Interviewer: The target is an aldehyde-activating protein from Bacillota: MEIYVNPNCKKIRGSHILEVSCAYCNCFIAKYQKVGESNFVKMYNDRIIEGSIDFSKYHGAIFCPNCSERIATRYITKMDKKEAYRFVPSAFHKKRIIY

The starting antibody Fv, with heavy (HC) and light (LC) chains each numbered sequentially, is: VH: EVQLVESGGGLVQPGGSLRLSCATSGYDFNKSSMHWMRQAPGKGLEWVAGIRVITDRTSYADSVKGRFTISVDKSKNTLYLQMNSLRAEDTAVYYCARQGMDDDTGLPKGLDVWGQGTLVTVSS VL: DIQMTQSPSSLSASVGDRVTITCRASQDVEHLLNWYQQKPGKAPKLLIYYADNLESGVPSRFSGSGSGTDYTLTISSLQPEDFATYYCQQEFSTVYTFGAGTKVEIK

Designer: Every structure and binding effect here is computed, not measured.

Interviewer: The first step makes HC D103→Y, T105→G and P108→V in CDR-H3. Do they tend to improve or spoil predicted binding?

Designer: They tend to spoil it, so the starting design stays the parent. HC P108 lies against target F63, while the other two contribute little contact. The variant has no reliable pose, leaving the cause open.

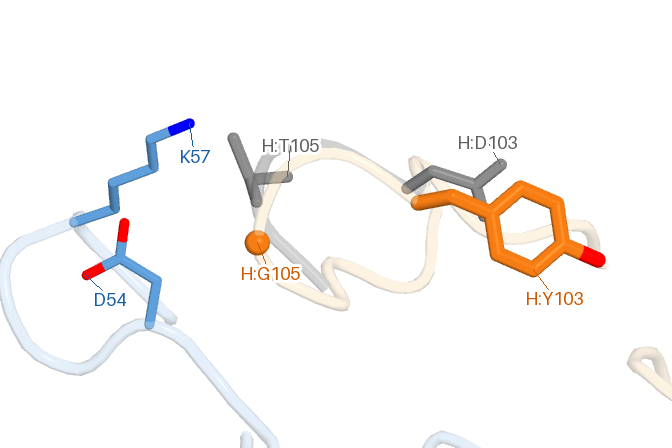
HC T105→G and D103→Y by target D54 and K57, with old side chains gray, new ones orange and target residues blue. The close-ups each come from a single predicted structure, whose polar contacts are dashed; the text follows the consensus of the predictions, so the two can differ.

Interviewer: Do HC I54→L, HC G106→K and LC H31→F weaken or strengthen modelled binding?

Designer: They strengthen it in the model and are carried forward. In CDR-H2, leucine keeps isoleucine's contacts with target N66 and C67. HC K106 reaches target Y4 and I53, and neighbouring HC D104 and T105 gain backbone hydrogen bonds to target Y4 and D54. LC F31 only grazes target R74. Better seating of CDR-H3 may explain the gain, though no edit is isolated.

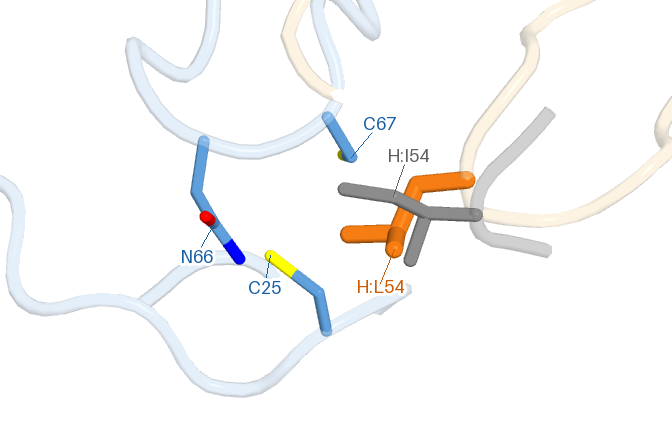
HC I54→L beside target C25, N66 and C67.

Interviewer: Do HC R57→I, K106→V and L107→Y strengthen the predicted hold?

Designer: No, it gets far weaker, and the parent stays. HC R57, in CDR-H2, ordinarily rests on target Y24 and pairs with E69, while HC K106 and L107 cover target Y4, I53, K57 and Y58. With all three changed, no dependable pose emerges.

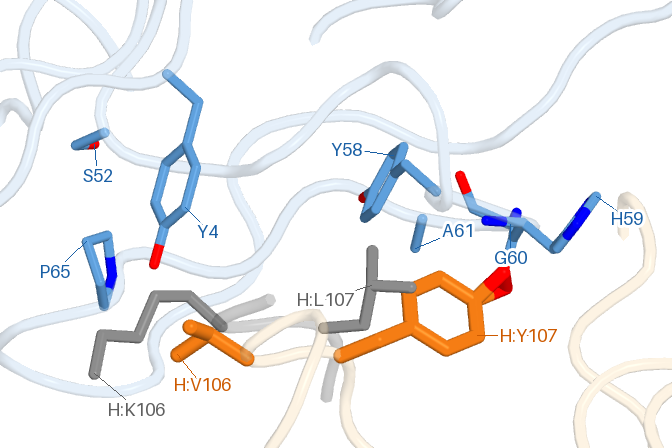
HC L107→Y and K106→V near target Y4, Y58 and P65.

Interviewer: How does HC R57→Q alone change predicted affinity?

Designer: It probably leaves it unchanged, and we keep arginine. Neutral glutamine gives up the salt bridge to target E69 and the packing on Y24. Meanwhile LC D52 pairs with target R74, and LC N53 hydrogen-bonds to the backbone of target H59, perhaps compensating.

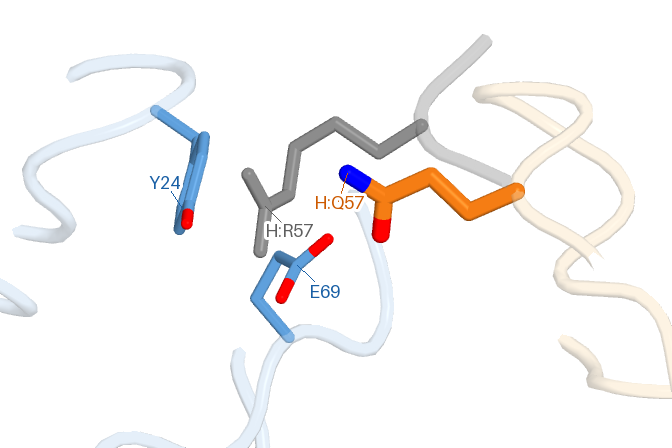
HC R57→Q by target Y24 and E69.

Interviewer: Do HC D104→F, HC K106→I and LC F31→Y tend to improve or spoil modelled binding?

Designer: They spoil it badly in the prediction and are dropped. The parent meets target Y4 through both the HC D104 backbone and HC K106; the variant cannot be placed reliably. Both steps putting a beta-branched residue at HC 106 fare poorly, but other edits accompany it each time.

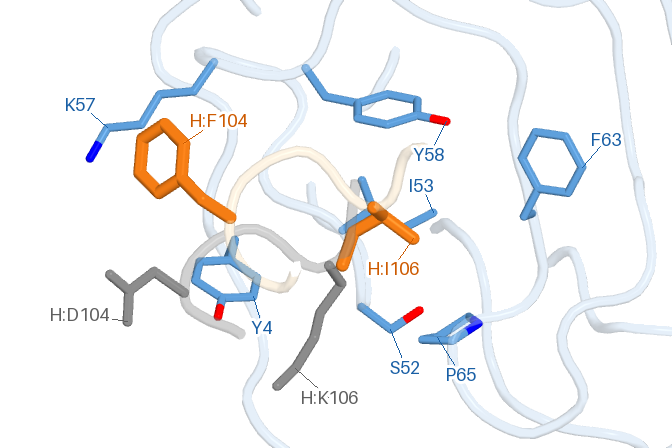
HC K106→I and D104→F near target Y4, I53 and P65.

Interviewer: Do HC S33→A and L107→F weaken or strengthen predicted binding?

Designer: They strengthen it, giving a new parent. HC 33, in CDR-H1, only brushes target S68 either way. HC F107 keeps leucine's contacts with target K57 and Y58 and adds I53, although LC Y50 leaves target G60. The broader ring plausibly covers this loop better, but the edits share the credit.

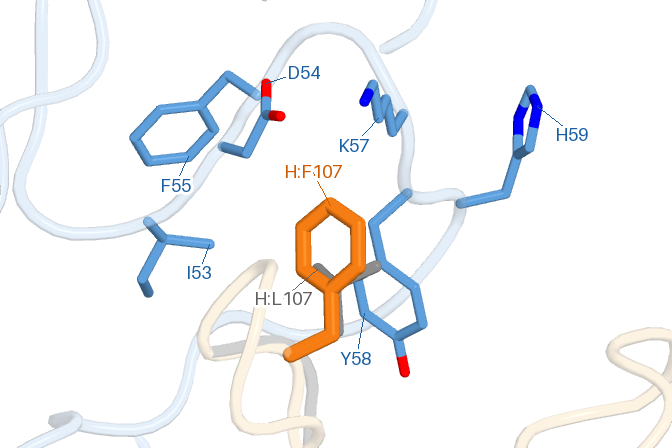
HC L107→F among target I53, K57 and Y58.

Interviewer: Do HC R52→V and LC Y50→W strengthen the modelled hold?

Designer: No, it weakens, so neither is kept. In CDR-H2, valine still touches target E69 but cannot reproduce arginine's salt bridge or its hydrogen bond to the target S68 backbone. In CDR-L2, the bulkier tryptophan loses tyrosine's contact with target F63. Either loss could outweigh the contacts gained elsewhere.

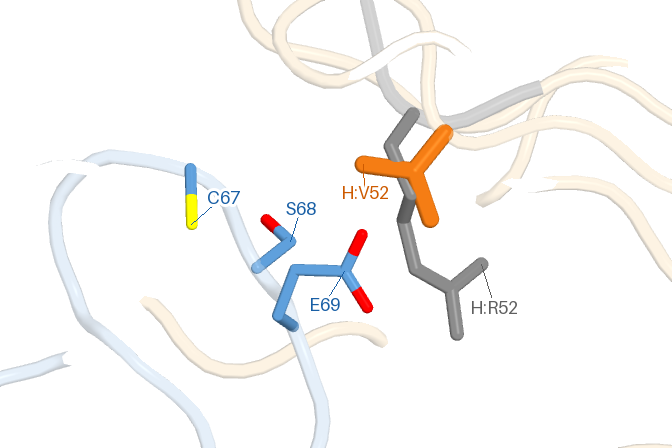
HC R52→V beside target C67, S68 and E69.

Interviewer: How do HC Q99→K and D104→T change predicted affinity?

Designer: They probably raise it, and both join the parent. HC K99 settles against target F63, which glutamine only skims, presumably using its long hydrocarbon stem. HC T104 preserves the hydrogen bond to target Y4, which comes from the backbone and needs no aspartate. HC K106 also reaches target P65.

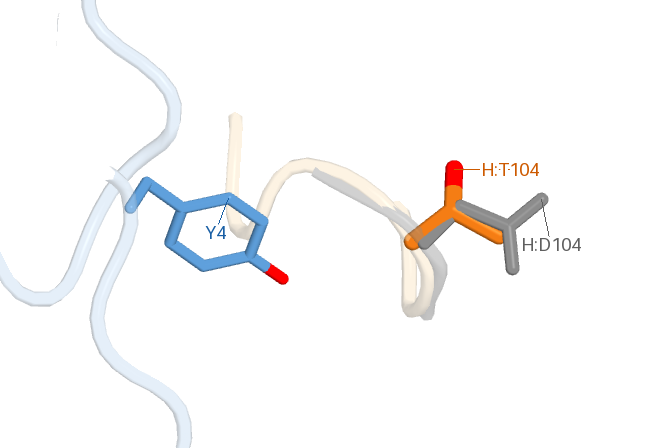
HC D104→T beside target Y4.

Interviewer: Does HC P108→A tend to improve or spoil computed binding?

Designer: It tends to improve it, so alanine stays. Both residues sit against target F63, and HC K106 even loses target P65, so contacts don't explain the gain. Removing proline's ring may let CDR-H3 adopt a more comfortable backbone.

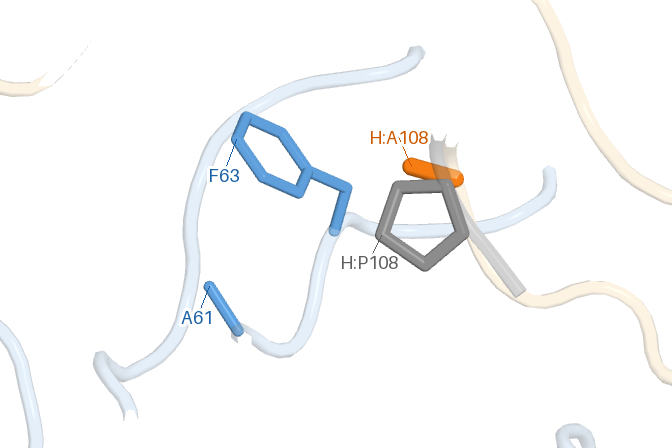
HC P108→A near target A61 and F63.

Interviewer: Do HC K99→G and T105→H weaken or strengthen predicted binding?

Designer: They weaken it greatly and are discarded. Histidine keeps threonine's contacts and adds a hydrogen bond to target D54. But glycine has no side chain to offer target F63, LC L32 loses that ring too, and HC F107 loses target I53. Uncovering these hydrophobic residues may cost more than the new bond supplies.

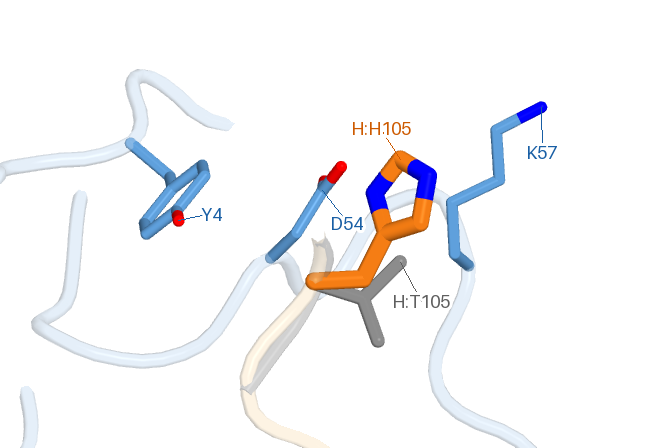
HC T105→H by target Y4, D54 and K57.

Interviewer: Do HC K106→G and F107→L strengthen the predicted hold?

Designer: No, it weakens, and the parent stands. Glycine gives up lysine's packing on target Y4 and I53. Leucine keeps target I53, K57 and Y58 but misses D54 and F55, which phenylalanine reaches in this parent. The smaller pair seems to cover too little.

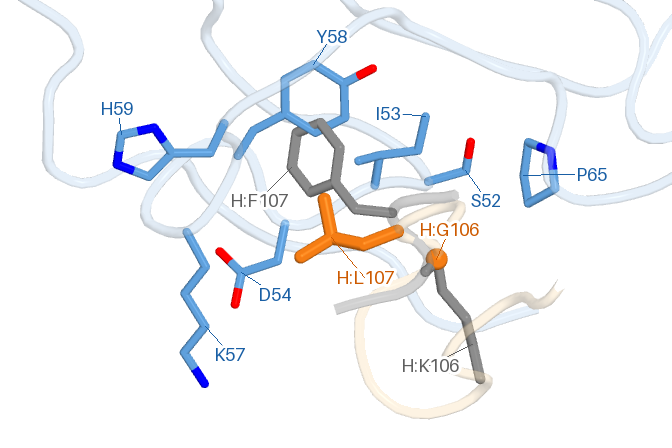
HC F107→L and K106→G near target I53, D54 and Y58.

Interviewer: How does HC F107→L with LC E30→V change modelled affinity?

Designer: It probably leaves it unchanged, so the parent stays. Leucine retains only target K57. In CDR-L1, valine loses glutamate's hydrogen bond to target T73 and salt bridge to R86. HC K31 gains a backbone hydrogen bond to target S68, but that hardly explains the tie. It does suggest that losing HC K106 mattered in the previous step.

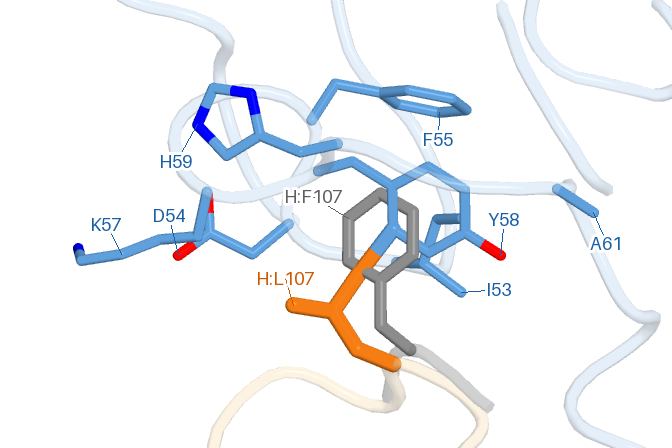
HC F107→L near target I53, K57 and Y58.

Interviewer: Do LC E30→D and L32→D tend to improve or spoil predicted binding?

Designer: They tend to spoil it and are dropped. The shorter LC D30 touches target T73 without glutamate's polar bonds. LC D32 forms a salt bridge with target R70 but abandons F63, and LC F92 loses its backbone bond to target R70. Since valine was tolerated at LC 30, I suspect the charge placed beside target F63.

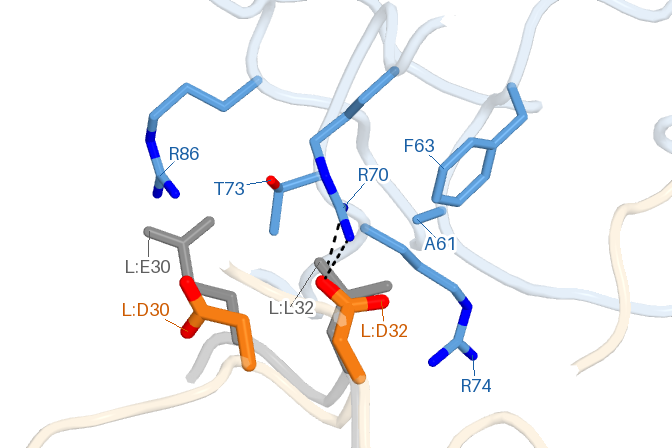
LC L32→D and E30→D near target F63, R70, T73 and R86.

Interviewer: Do HC M101→P and LC L32→F weaken or strengthen modelled binding?

Designer: They weaken it sharply in the model, and neither is kept. Proline loses most of methionine's contact with target P65 and constrains CDR-H3. LC F32 adds target A61 to F63 and R70, yet LC E30 comes off target T73 and HC F107 off target K57. Either a distorted loop or crowding could be responsible.

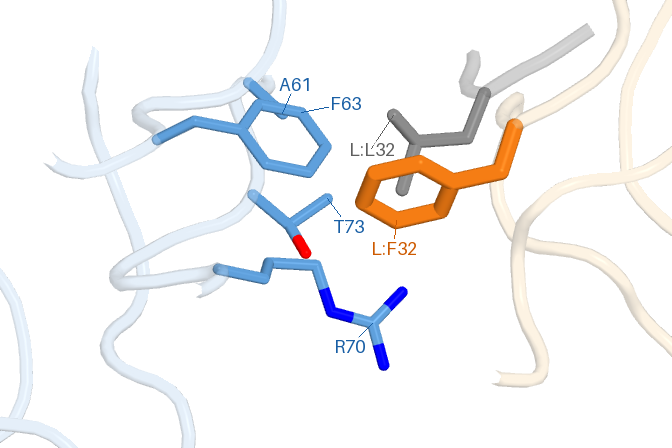
LC L32→F among target A61, F63 and R70.

Interviewer: Do HC N30→H and R52→Y strengthen the predicted hold?

Designer: No, it stays roughly where it was, and the parent is retained. HC 30, in CDR-H1, only skims target N66 either way. Tyrosine loses arginine's polar bonds but still lies against both target S68 and E69, and HC K31 gains a backbone bond to target S68. Covering this strand may matter more than charge.

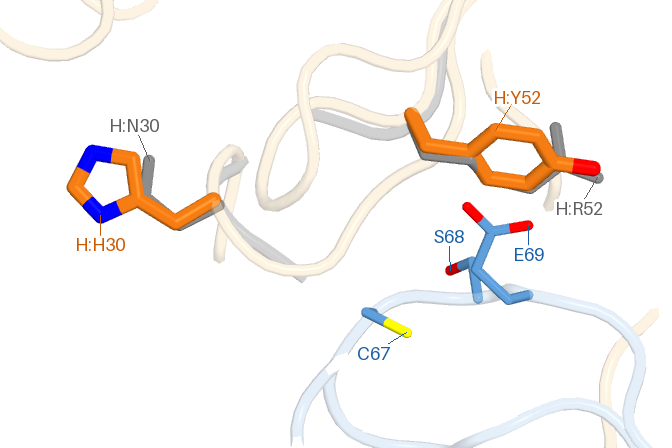
HC R52→Y and N30→H near target C67, S68 and E69.

Interviewer: How do HC L54→I and A108→P change predicted affinity?

Designer: They probably lower it a great deal, so both reversions are rejected. Isoleucine keeps target N66 but loses C67. Proline still meets target F63, while HC F107 loses target K57. This fits the earlier preference for alanine, though isoleucine's different branching may contribute.

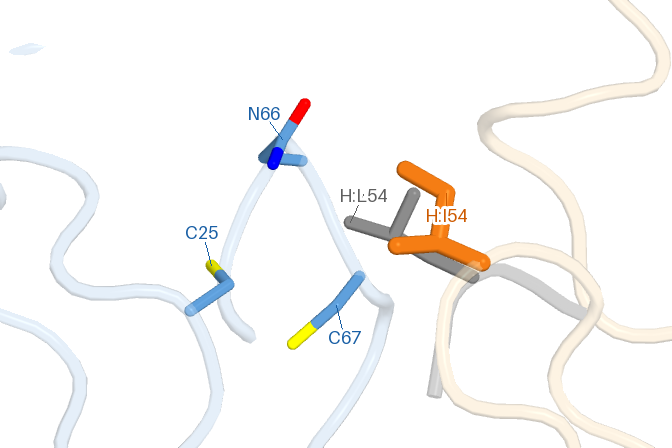
HC L54→I beside target C25, N66 and C67.

Interviewer: Which design is best overall?

Designer: The one carrying HC S33→A, I54→L, Q99→K, D104→T, G106→K, L107→F and P108→A, plus LC H31→F. It is predicted to bind far better than the start, with a confidently modelled interface: VH: EVQLVESGGGLVQPGGSLRLSCATSGYDFNKSAMHWMRQAPGKGLEWVAGIRVLTDRTSYADSVKGRFTISVDKSKNTLYLQMNSLRAEDTAVYYCARKGMDDTTKFAKGLDVWGQGTLVTVSS VL: DIQMTQSPSSLSASVGDRVTITCRASQDVEFLLNWYQQKPGKAPKLLIYYADNLESGVPSRFSGSGSGTDYTLTISSLQPEDFATYYCQQEFSTVYTFGAGTKVEIK

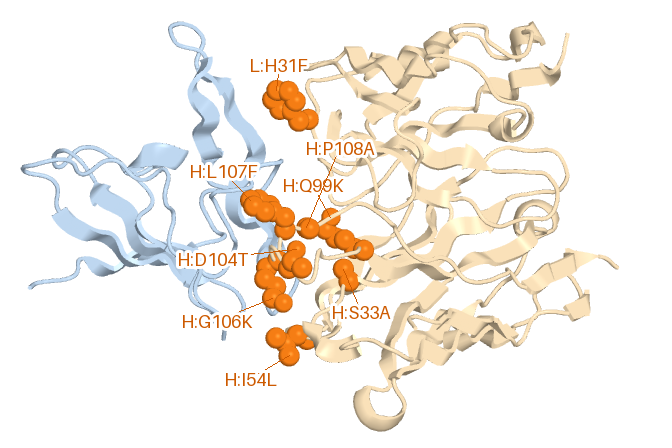
The final complex, with the target pale blue, the binder pale orange and side chains that differ from the start as orange spheres.

Interviewer: What does this target want from a binder?

Designer: The predictions favor nonpolar contact around target F63, supplied by HC K99, HC A108, LC L32 and LC Y50. They also favor CDR-H3 lying along target Y4 and the loop from I53 to Y58, with backbone bonds from HC 104 and 105, a long lysine at HC 106 and phenylalanine at HC 107, where leucine can be tolerated. HC L54 and M101 supply flexible hydrophobic side chains for target P65 to C67, and HC 52 seems to need a large residue over target S68 and E69.

Individual salt bridges look more negotiable, since those from HC R52, HC R57 and LC E30 can each go with little predicted change. The predictions disfavor proline at HC 108. Less certainly, because the edits come in groups, they argue against glycine at HC 99, proline at HC 101, glycine or beta-branching at HC 106, tryptophan at LC 50, and an acid or bulky ring at LC 32.